Sequence variants of a nanobody designed against a beta-hydroxyacyl-ACP dehydratase

Target, beta-hydroxyacyl-ACP dehydratase from Thermodesulfobacteriota: MLQMNMDETWHNISHESDTSRDEALAKACAETGSPWFSGHFPNDPILPGIAILSMVTGVIKHHESENGNKVRISAIKRVRFRLPVKPDDMLTISVYLPPQGDGRSYHFKVTLHDQTACTGIVSFELLP

Starting nanobody (numbered sequentially, not by an antibody scheme): QLQLVESGGGLVQAGGSLRLSCTASGSVDLEGWFRQGPGKEREFVAVIFVEVGLPYYVDSVKGRFTISRDNAKNTLYLQMNSLKSEDTAVYYCAALNYTRDGASIYWGKGTRVTVSS

Structure prediction before any mutation:
């Protein structure tokens, strides 16, 4: 039988409980050995921006499921990356729905050591 | 348990083309391709953010490989053009699916690509 001999974790997300209905907070990390770093960053590995975006969408989907909703991501926009993220860096991911928005667009902020690493907007649709 | 079934591997001459397919048994959030050449560690090739269609490629395949997805068929493709001998590898489909318990990673069993000179 073929043994799965690999770390099956691309990254980890740890969700903070009981933040509020329109806000969520989580921590995330891509550890040394993650597939995100394999093959191409021998001396100074940097987490691809798409990995950061996938962490954010995971936080949003989890938060919406805790509110009883199944959602699909419809757009990601106004993304700005301000800091490189390295293996084992602990990220804090904050998402919220603006009070005067359409109720379907999370603003997000990713911080590293209390500094902004990435910001943007993720829109979603409710599923039946 | 999410299952990934690859197909499309084979023998092809250098400069040729090949198209790999991967059909998933359920929803996926991030999907892509890795490869492992003879005597080498597994390396990242390409991924796509399924819901918005955003791709990312390793530099060595940019301009030669195209990742795409038919979401209605739940099938991922890798179009490989201008193949070189260094592209010889077992190609693995991989997926990440976010659930309420976090993120799960799934691997296919792989499909072999051999590029002959």
């Amino acid at each position: 039988m073929l043994q799965m001999n690999m770390d099956e974790t691309w990254h980890n997300i740890s969700h903070e409980s009981d933040t509020s209905r329109d806000e969520a907070l989580a921590k995330a990390c891509a550890e040394t050995g993650s597939p995100w770093f394999s093959g191409h960053f021998p001396n100074d590995p940097i987490l691809p921006g798409i990995a950061i975006l996938s962490m954010v969408t995971g936080v949003i989907k989890h938060h919406e499921s805790e509110n009883g909703n199944k959602v699909r991501i419809s757009a990601i926009k106004r993304v700005r990356f301000r800091l490189p993220v390295k293996p084992d860096d602990m990220l804090t991911i904050s998402v919220y729905l603006p009070p005067q928005g359409d109720g379907r667009s999370y603003h997000f902020k990713v911080t590293l050591h209390d500094q902004t690493a990435c910001t943007g907007i993720v829109s979603f649709e409710l599923l039946p | 348990q999410l299952q990934l079934v690859e197909s499309g591997g084979g023998l092809v001459q250098a400069g040729g083309s090949l198209r790999l397919s991967c059909t998933a048994s359920g929803s996926v959030d991030l999907e892509g391709w890795f490869r492992q050449g003879p005597g080498k560690e597994r390396e990242f090739v390409a991924v796509i953010f399924v819901e918005v269609g955003l791709p990312y490629y390793v530099d060595s395949v940019k301009g030669r490989f195209t990742i795409s997805r038919d979401n209605a068929k739940n099938t991922l493709y890798l179009q490989m053009n201008s193949l070189k001998s260094e592209d010889t590898a077992v190609y693995y489909c991989a997926a990440l699916n976010y659930t309420r318990d976090g993120a799960s990673i799934y691997w296919g069993k792989g499909t072999r690509v051999t590029v002959s000179s």

All structures and binding outcomes described here were predicted by computation, and none was measured.

In step 1, E51Q and V52F, applied to the starting binder, yielded much looser predicted binding. Binder E51 had formed a salt bridge with target K61, packed against R72 and I73, and hydrogen-bonded to the I73 backbone, while binder V52 grazed target residues I73 to I76. The variant could not be placed reliably. Loss of the charge, crowding by the new ring, or both may have been responsible.

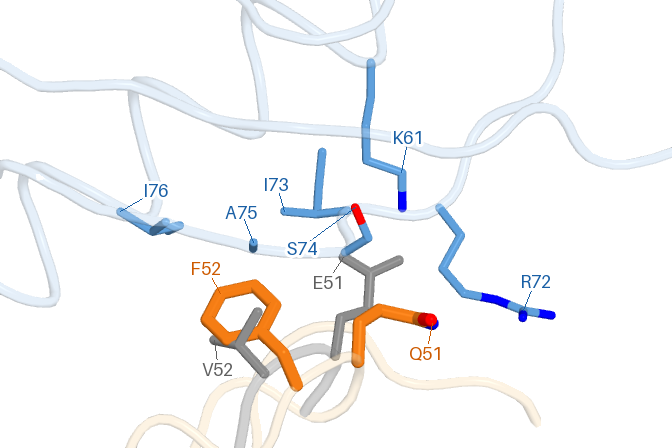
E51Q and V52F are shown near target K61 and R72 to I76, with old side chains gray, new ones orange and target residues blue. These views use one predicted model apiece and draw its polar contacts as dashes; the text follows the consensus of the predictions, so the two can differ.

In step 2, adding Y98I to the binder was predicted to make binding weaker. The tyrosine had lain against helical target residues S54 and G58 and hydrogen-bonded to the S54 backbone. Isoleucine is shorter and has no hydroxyl, so it probably could not do the same, although its position remained uncertain.

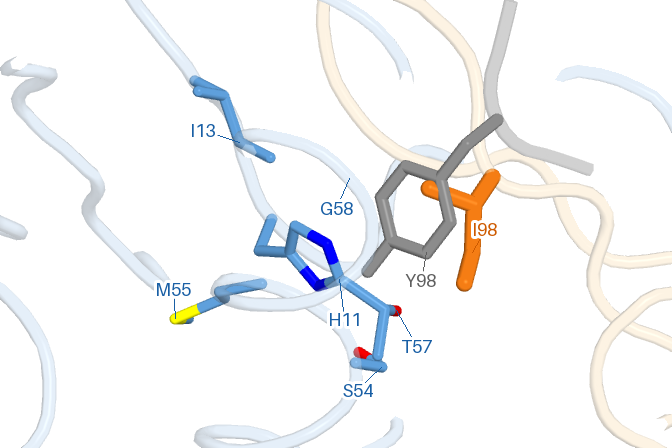
Y98I is shown with target S54, T57 and G58.

For the binder carrying L54R in step 3, the modelled association was strongly disfavored relative to the parent sequence, meaning the best design so far. The leucine had rested on target I50, and no dependable arrangement emerged with arginine. A long, charged side chain may be poorly accommodated beside this nonpolar residue.

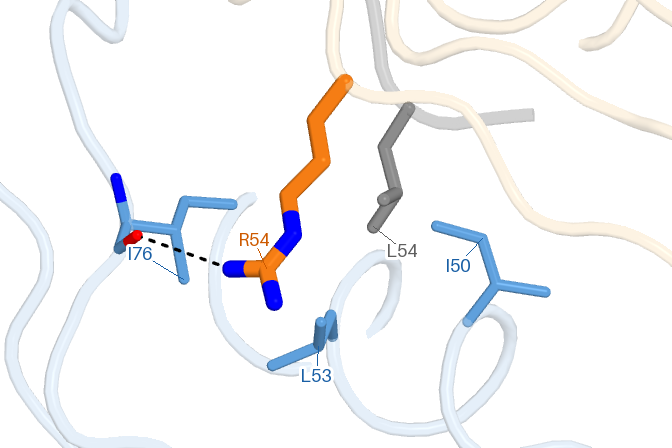
L54R is shown with target I50, L53 and I76.

In step 4, the predicted interaction between the target and the E51V variant suffered greatly. Valine cannot reproduce the glutamate's salt bridge to target K61 or its hydrogen bond to the I73 backbone. The variant's structure was uncertain, but this single change suggested that those polar contacts mattered.

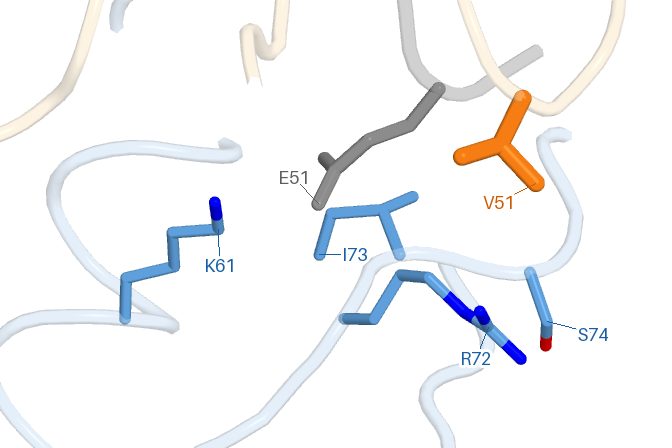
E51V is shown with target K61, R72 and I73.

Relative to the parent sequence, F49S with R100N in step 5 greatly weakened the computed association and left no reliable binding geometry. Binder F49 had covered a largely nonpolar target patch comprising I50, L53, S54, T57 and I76, whereas binder R100 only brushed target H62. Placing a small polar serine over that patch seemed the likelier cause, though this step did not separate the changes.

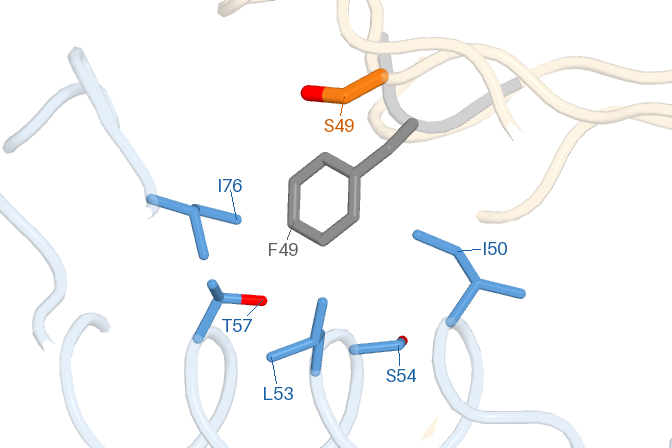
F49S is shown with target I50, L53, S54, T57 and I76.

Step 6 evaluated F49V, and the resulting binder was predicted to be looser than the parent sequence. Valine kept the position nonpolar, but its short, branched side chain probably could not reach across the target surface from I50 to I76 as the ring had. No trustworthy placement was available to confirm this.

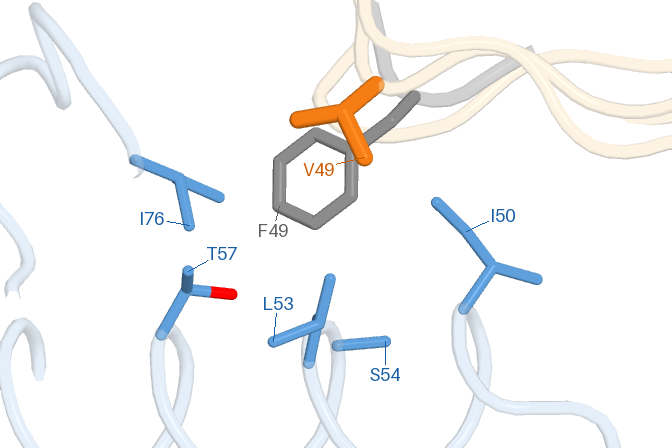
F49V is shown against target I50, L53, S54, T57 and I76.

In step 7, I105G, applied to the still unchanged starting binder, yielded much tighter predicted binding. The isoleucine had packed against target E8 and W10, whereas glycine made a backbone-to-backbone hydrogen bond with E8. Removing the side chain plausibly let the binder's loop approach this target strand closely enough to pair with it. Binder A94 and L96 gained contacts with target W10 and W36, respectively. Binder L30 shifted from those tryptophans to target S54, and binder L54 drew away from target I50. This variant became the parent sequence.

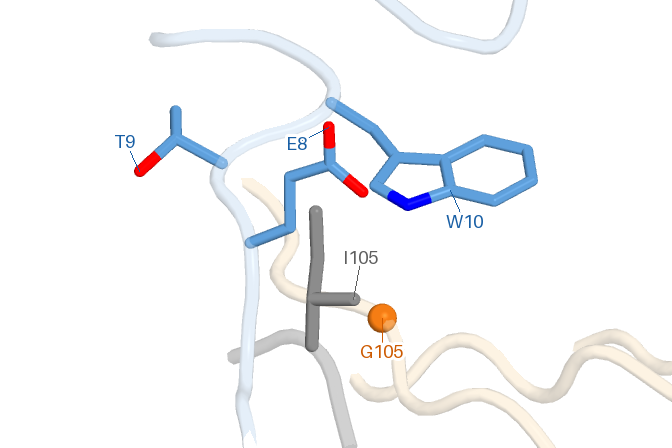
I105G is shown with target E8, T9 and W10.

Adding D101S and A103P in step 8 was expected to leave binding about the same, and the pair was not retained. Backbone hydrogen bonds had linked binder D101 to target I13, and binder A103 to target W10 and H11. These disappeared, although the proline still touched H11. New contacts, including a salt bridge from binder R42 to target E8, may have compensated.

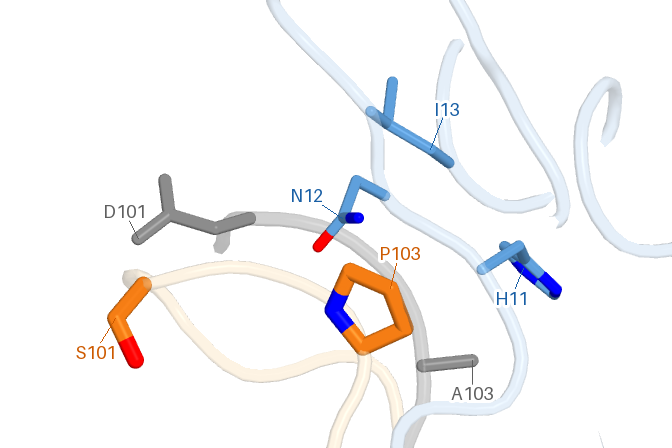
D101S and A103P are shown with target H11, N12 and I13.

For the binder carrying P55T in step 9, the predicted association was strongly disfavored. Proline had made only marginal contact with target I50, and threonine made no lasting contact, so the contacts did not explain the loss. The rigid proline may have helped to position its binder neighbors L54 and Y56.

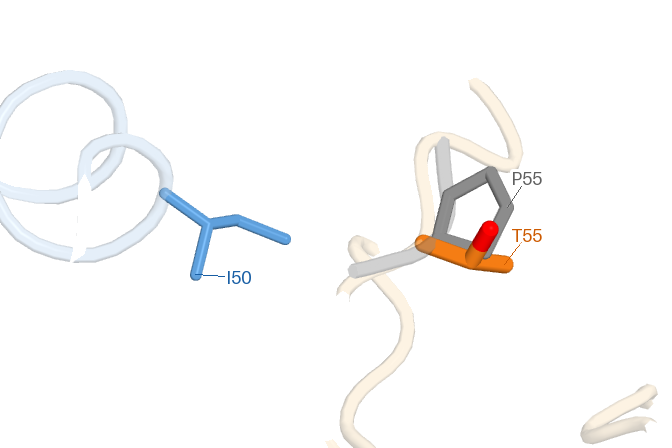
P55T is shown beside target I50.

In step 10, the modelled interaction between the target and the E51F variant suffered. Phenylalanine still lay against target R72 but lost the salt bridge to K61 and both contacts with I73. As with valine, nonpolar surface appeared to be no substitute for the carboxylate.

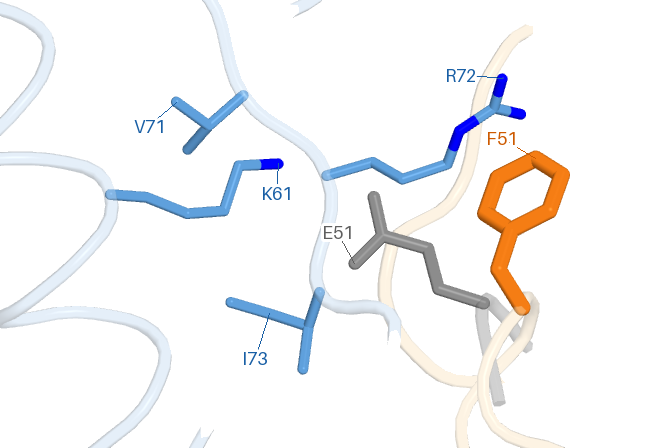
E51F is shown with target K61 and V71 to I73.

Relative to the parent sequence, V52D with L54M in step 11 greatly weakened the predicted association. Binder V52 had packed against target I73 and S74, and aspartate kept only the latter contact. Methionine reached target I76, which the leucine had merely grazed, while binder Y56 lost its hydrogen bond to target H40. Partly burying a charge against the target strand could have been costly, but neither change was tested alone.

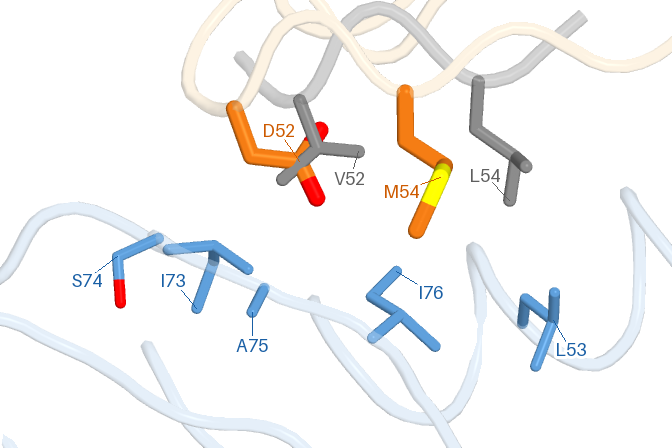
V52D and L54M are shown with target L53 and I73 to I76.

Step 12 evaluated R100N alone, and the resulting binder was predicted to be about as tight as the parent sequence, which was kept. Both residues hydrogen-bonded to target H15 through their backbone, a contact that needs no particular side chain. This pointed further to F49S as the cause in step 5, although the parent sequence had since changed.

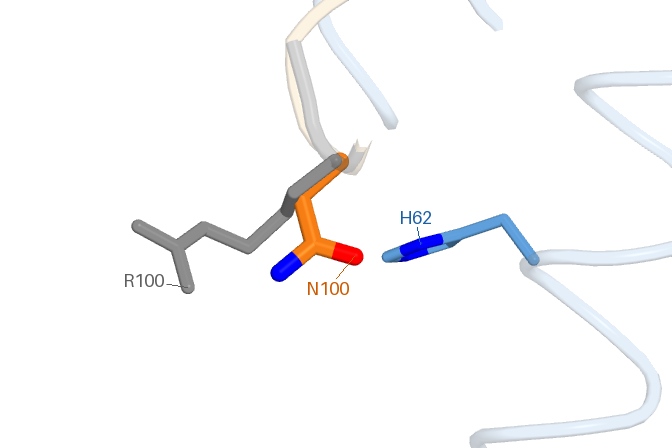
R100N is shown beside target H62.

In step 13, D101P and G105D, applied together, yielded much looser predicted binding. Proline, which has no amide hydrogen, lost the backbone bond to target I13. Aspartate lost the glycine's bond to target E8 and sat against the like charge of target D7. Because the I13 bond had been lost without net cost in step 8, repulsion and disrupted pairing at binder position 105 were plausible causes, though the proline could also have contributed.

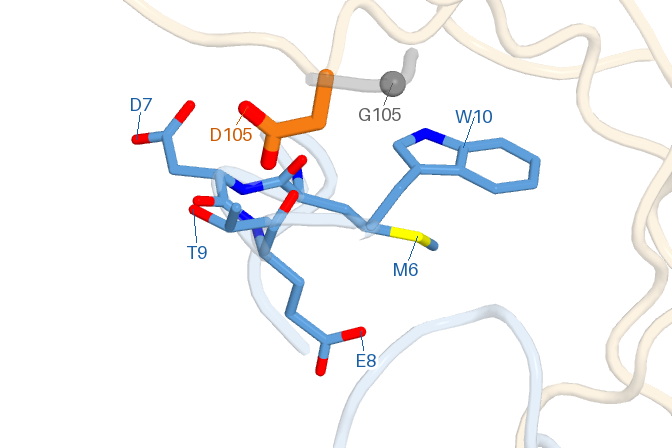
G105D is shown with target residues M6 to W10.

Adding G102Y in step 14 was predicted to make binding weaker. Glycine had skimmed target H11, N12 and I13, whereas tyrosine settled against T9. Binder Y98 also lost its packing with target T57 and K61, suggesting that the added bulk disturbed the rest of the loop.

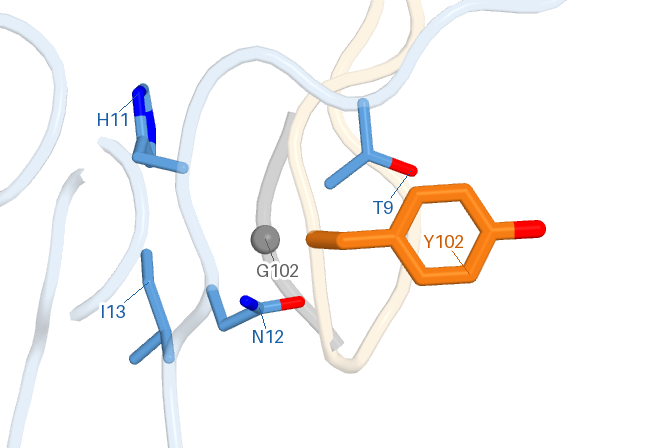
G102Y is shown with target T9 and H11 to I13.

For the binder carrying R100L in step 15, the computed association was on par with that of the parent sequence, and the change was not adopted. The backbone bond to target H15 again persisted, consistent with a position that accepted charged, polar and nonpolar side chains.

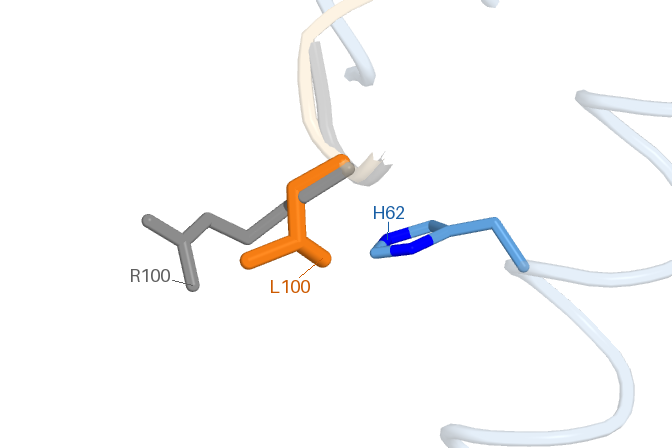
R100L is shown beside target H62.

In step 16, the predicted interaction between the target and the variant with L96Q and A103P suffered greatly. Binder L96 had packed against target W10 and W36. Glutamine stayed on W10 and hydrogen-bonded to its backbone and to H11, but left W36. The proline lost the alanine's backbone bonds to target W10 and H11. Since A103P had been tolerated alongside D101S, a polar group beside the tryptophans may have been the problem, alone or in combination with the proline.

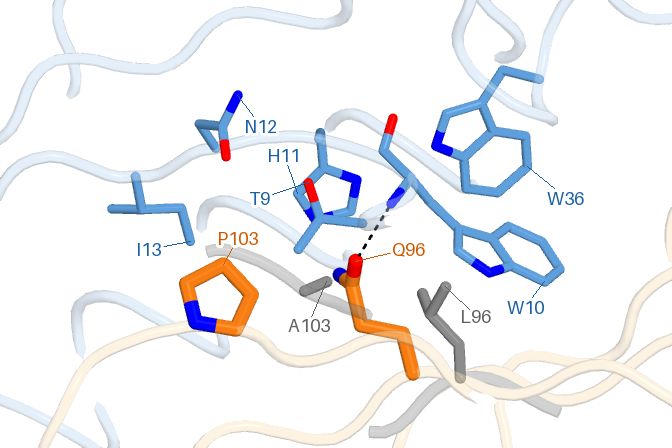
L96Q and A103P are shown with target T9 to I13 and W36.

Relative to the parent sequence, F49L with N97K in step 17 strengthened the predicted association, and both changes were kept. Leucine retained contact with target I50 and S54 but gave up L53 and I76. Binder V52 now packed against target I76, and binder E51 gained a backbone hydrogen bond to target R72. Neither residue at binder position 97 made lasting contact with the target. Leucine may have covered enough of the patch, unlike valine or serine, while letting its neighbors settle closer, but its effect was not separated from that of N97K.

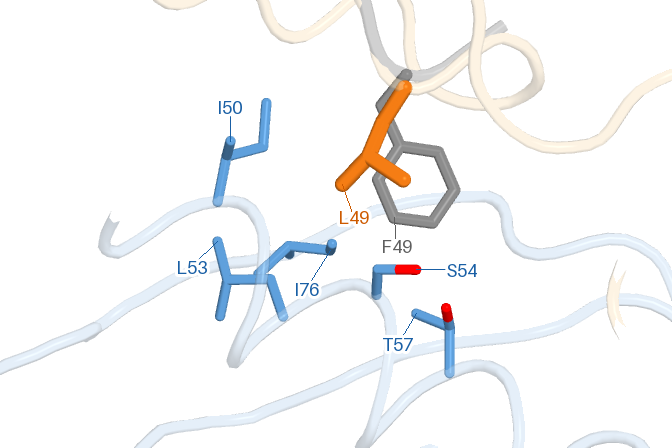
F49L is shown with target I50, L53, S54, T57 and I76.

The best design carried F49L, N97K and I105G and was predicted to bind far more tightly than the starting nanobody: QLQLVESGGGLVQAGGSLRLSCTASGSVDLEGWFRQGPGKEREFVAVILVEVGLPYYVDSVKGRFTISRDNAKNTLYLQMNSLKSEDTAVYYCAALKYTRDGASGYWGKGTRVTVSS

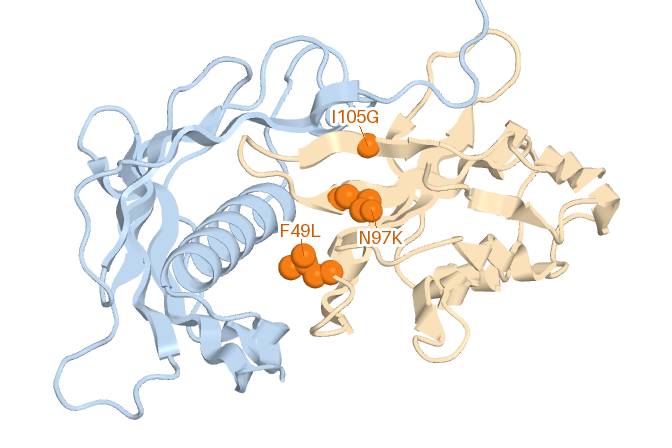
The final complex is shown with the target pale blue, the binder pale orange and the side chains that differ from the start as orange spheres.

Overall, the predictions favored a binder loop that paired through its backbone with the target strand from E8 to I13, with glycine at binder position 105 and little bulk at 102. Against the target helix, they favored glutamate at binder position 51 to pair with target K61, and tyrosine at binder position 98 to pack and hydrogen-bond around target S54 and T57. Nonpolar packing appeared best served by leucine or phenylalanine at binder position 49, over target I50. On the evidence of paired changes, it also favored binder V52 against target I73 to I76 and binder L96 against target W10 and W36. Binder position 100 tolerated varied side chains. The predictions argued against removing the binder's charge at 51, shrinking 49 to valine or serine, placing arginine at 54 or threonine at 55 and, less certainly, introducing aspartate at 52 or 105.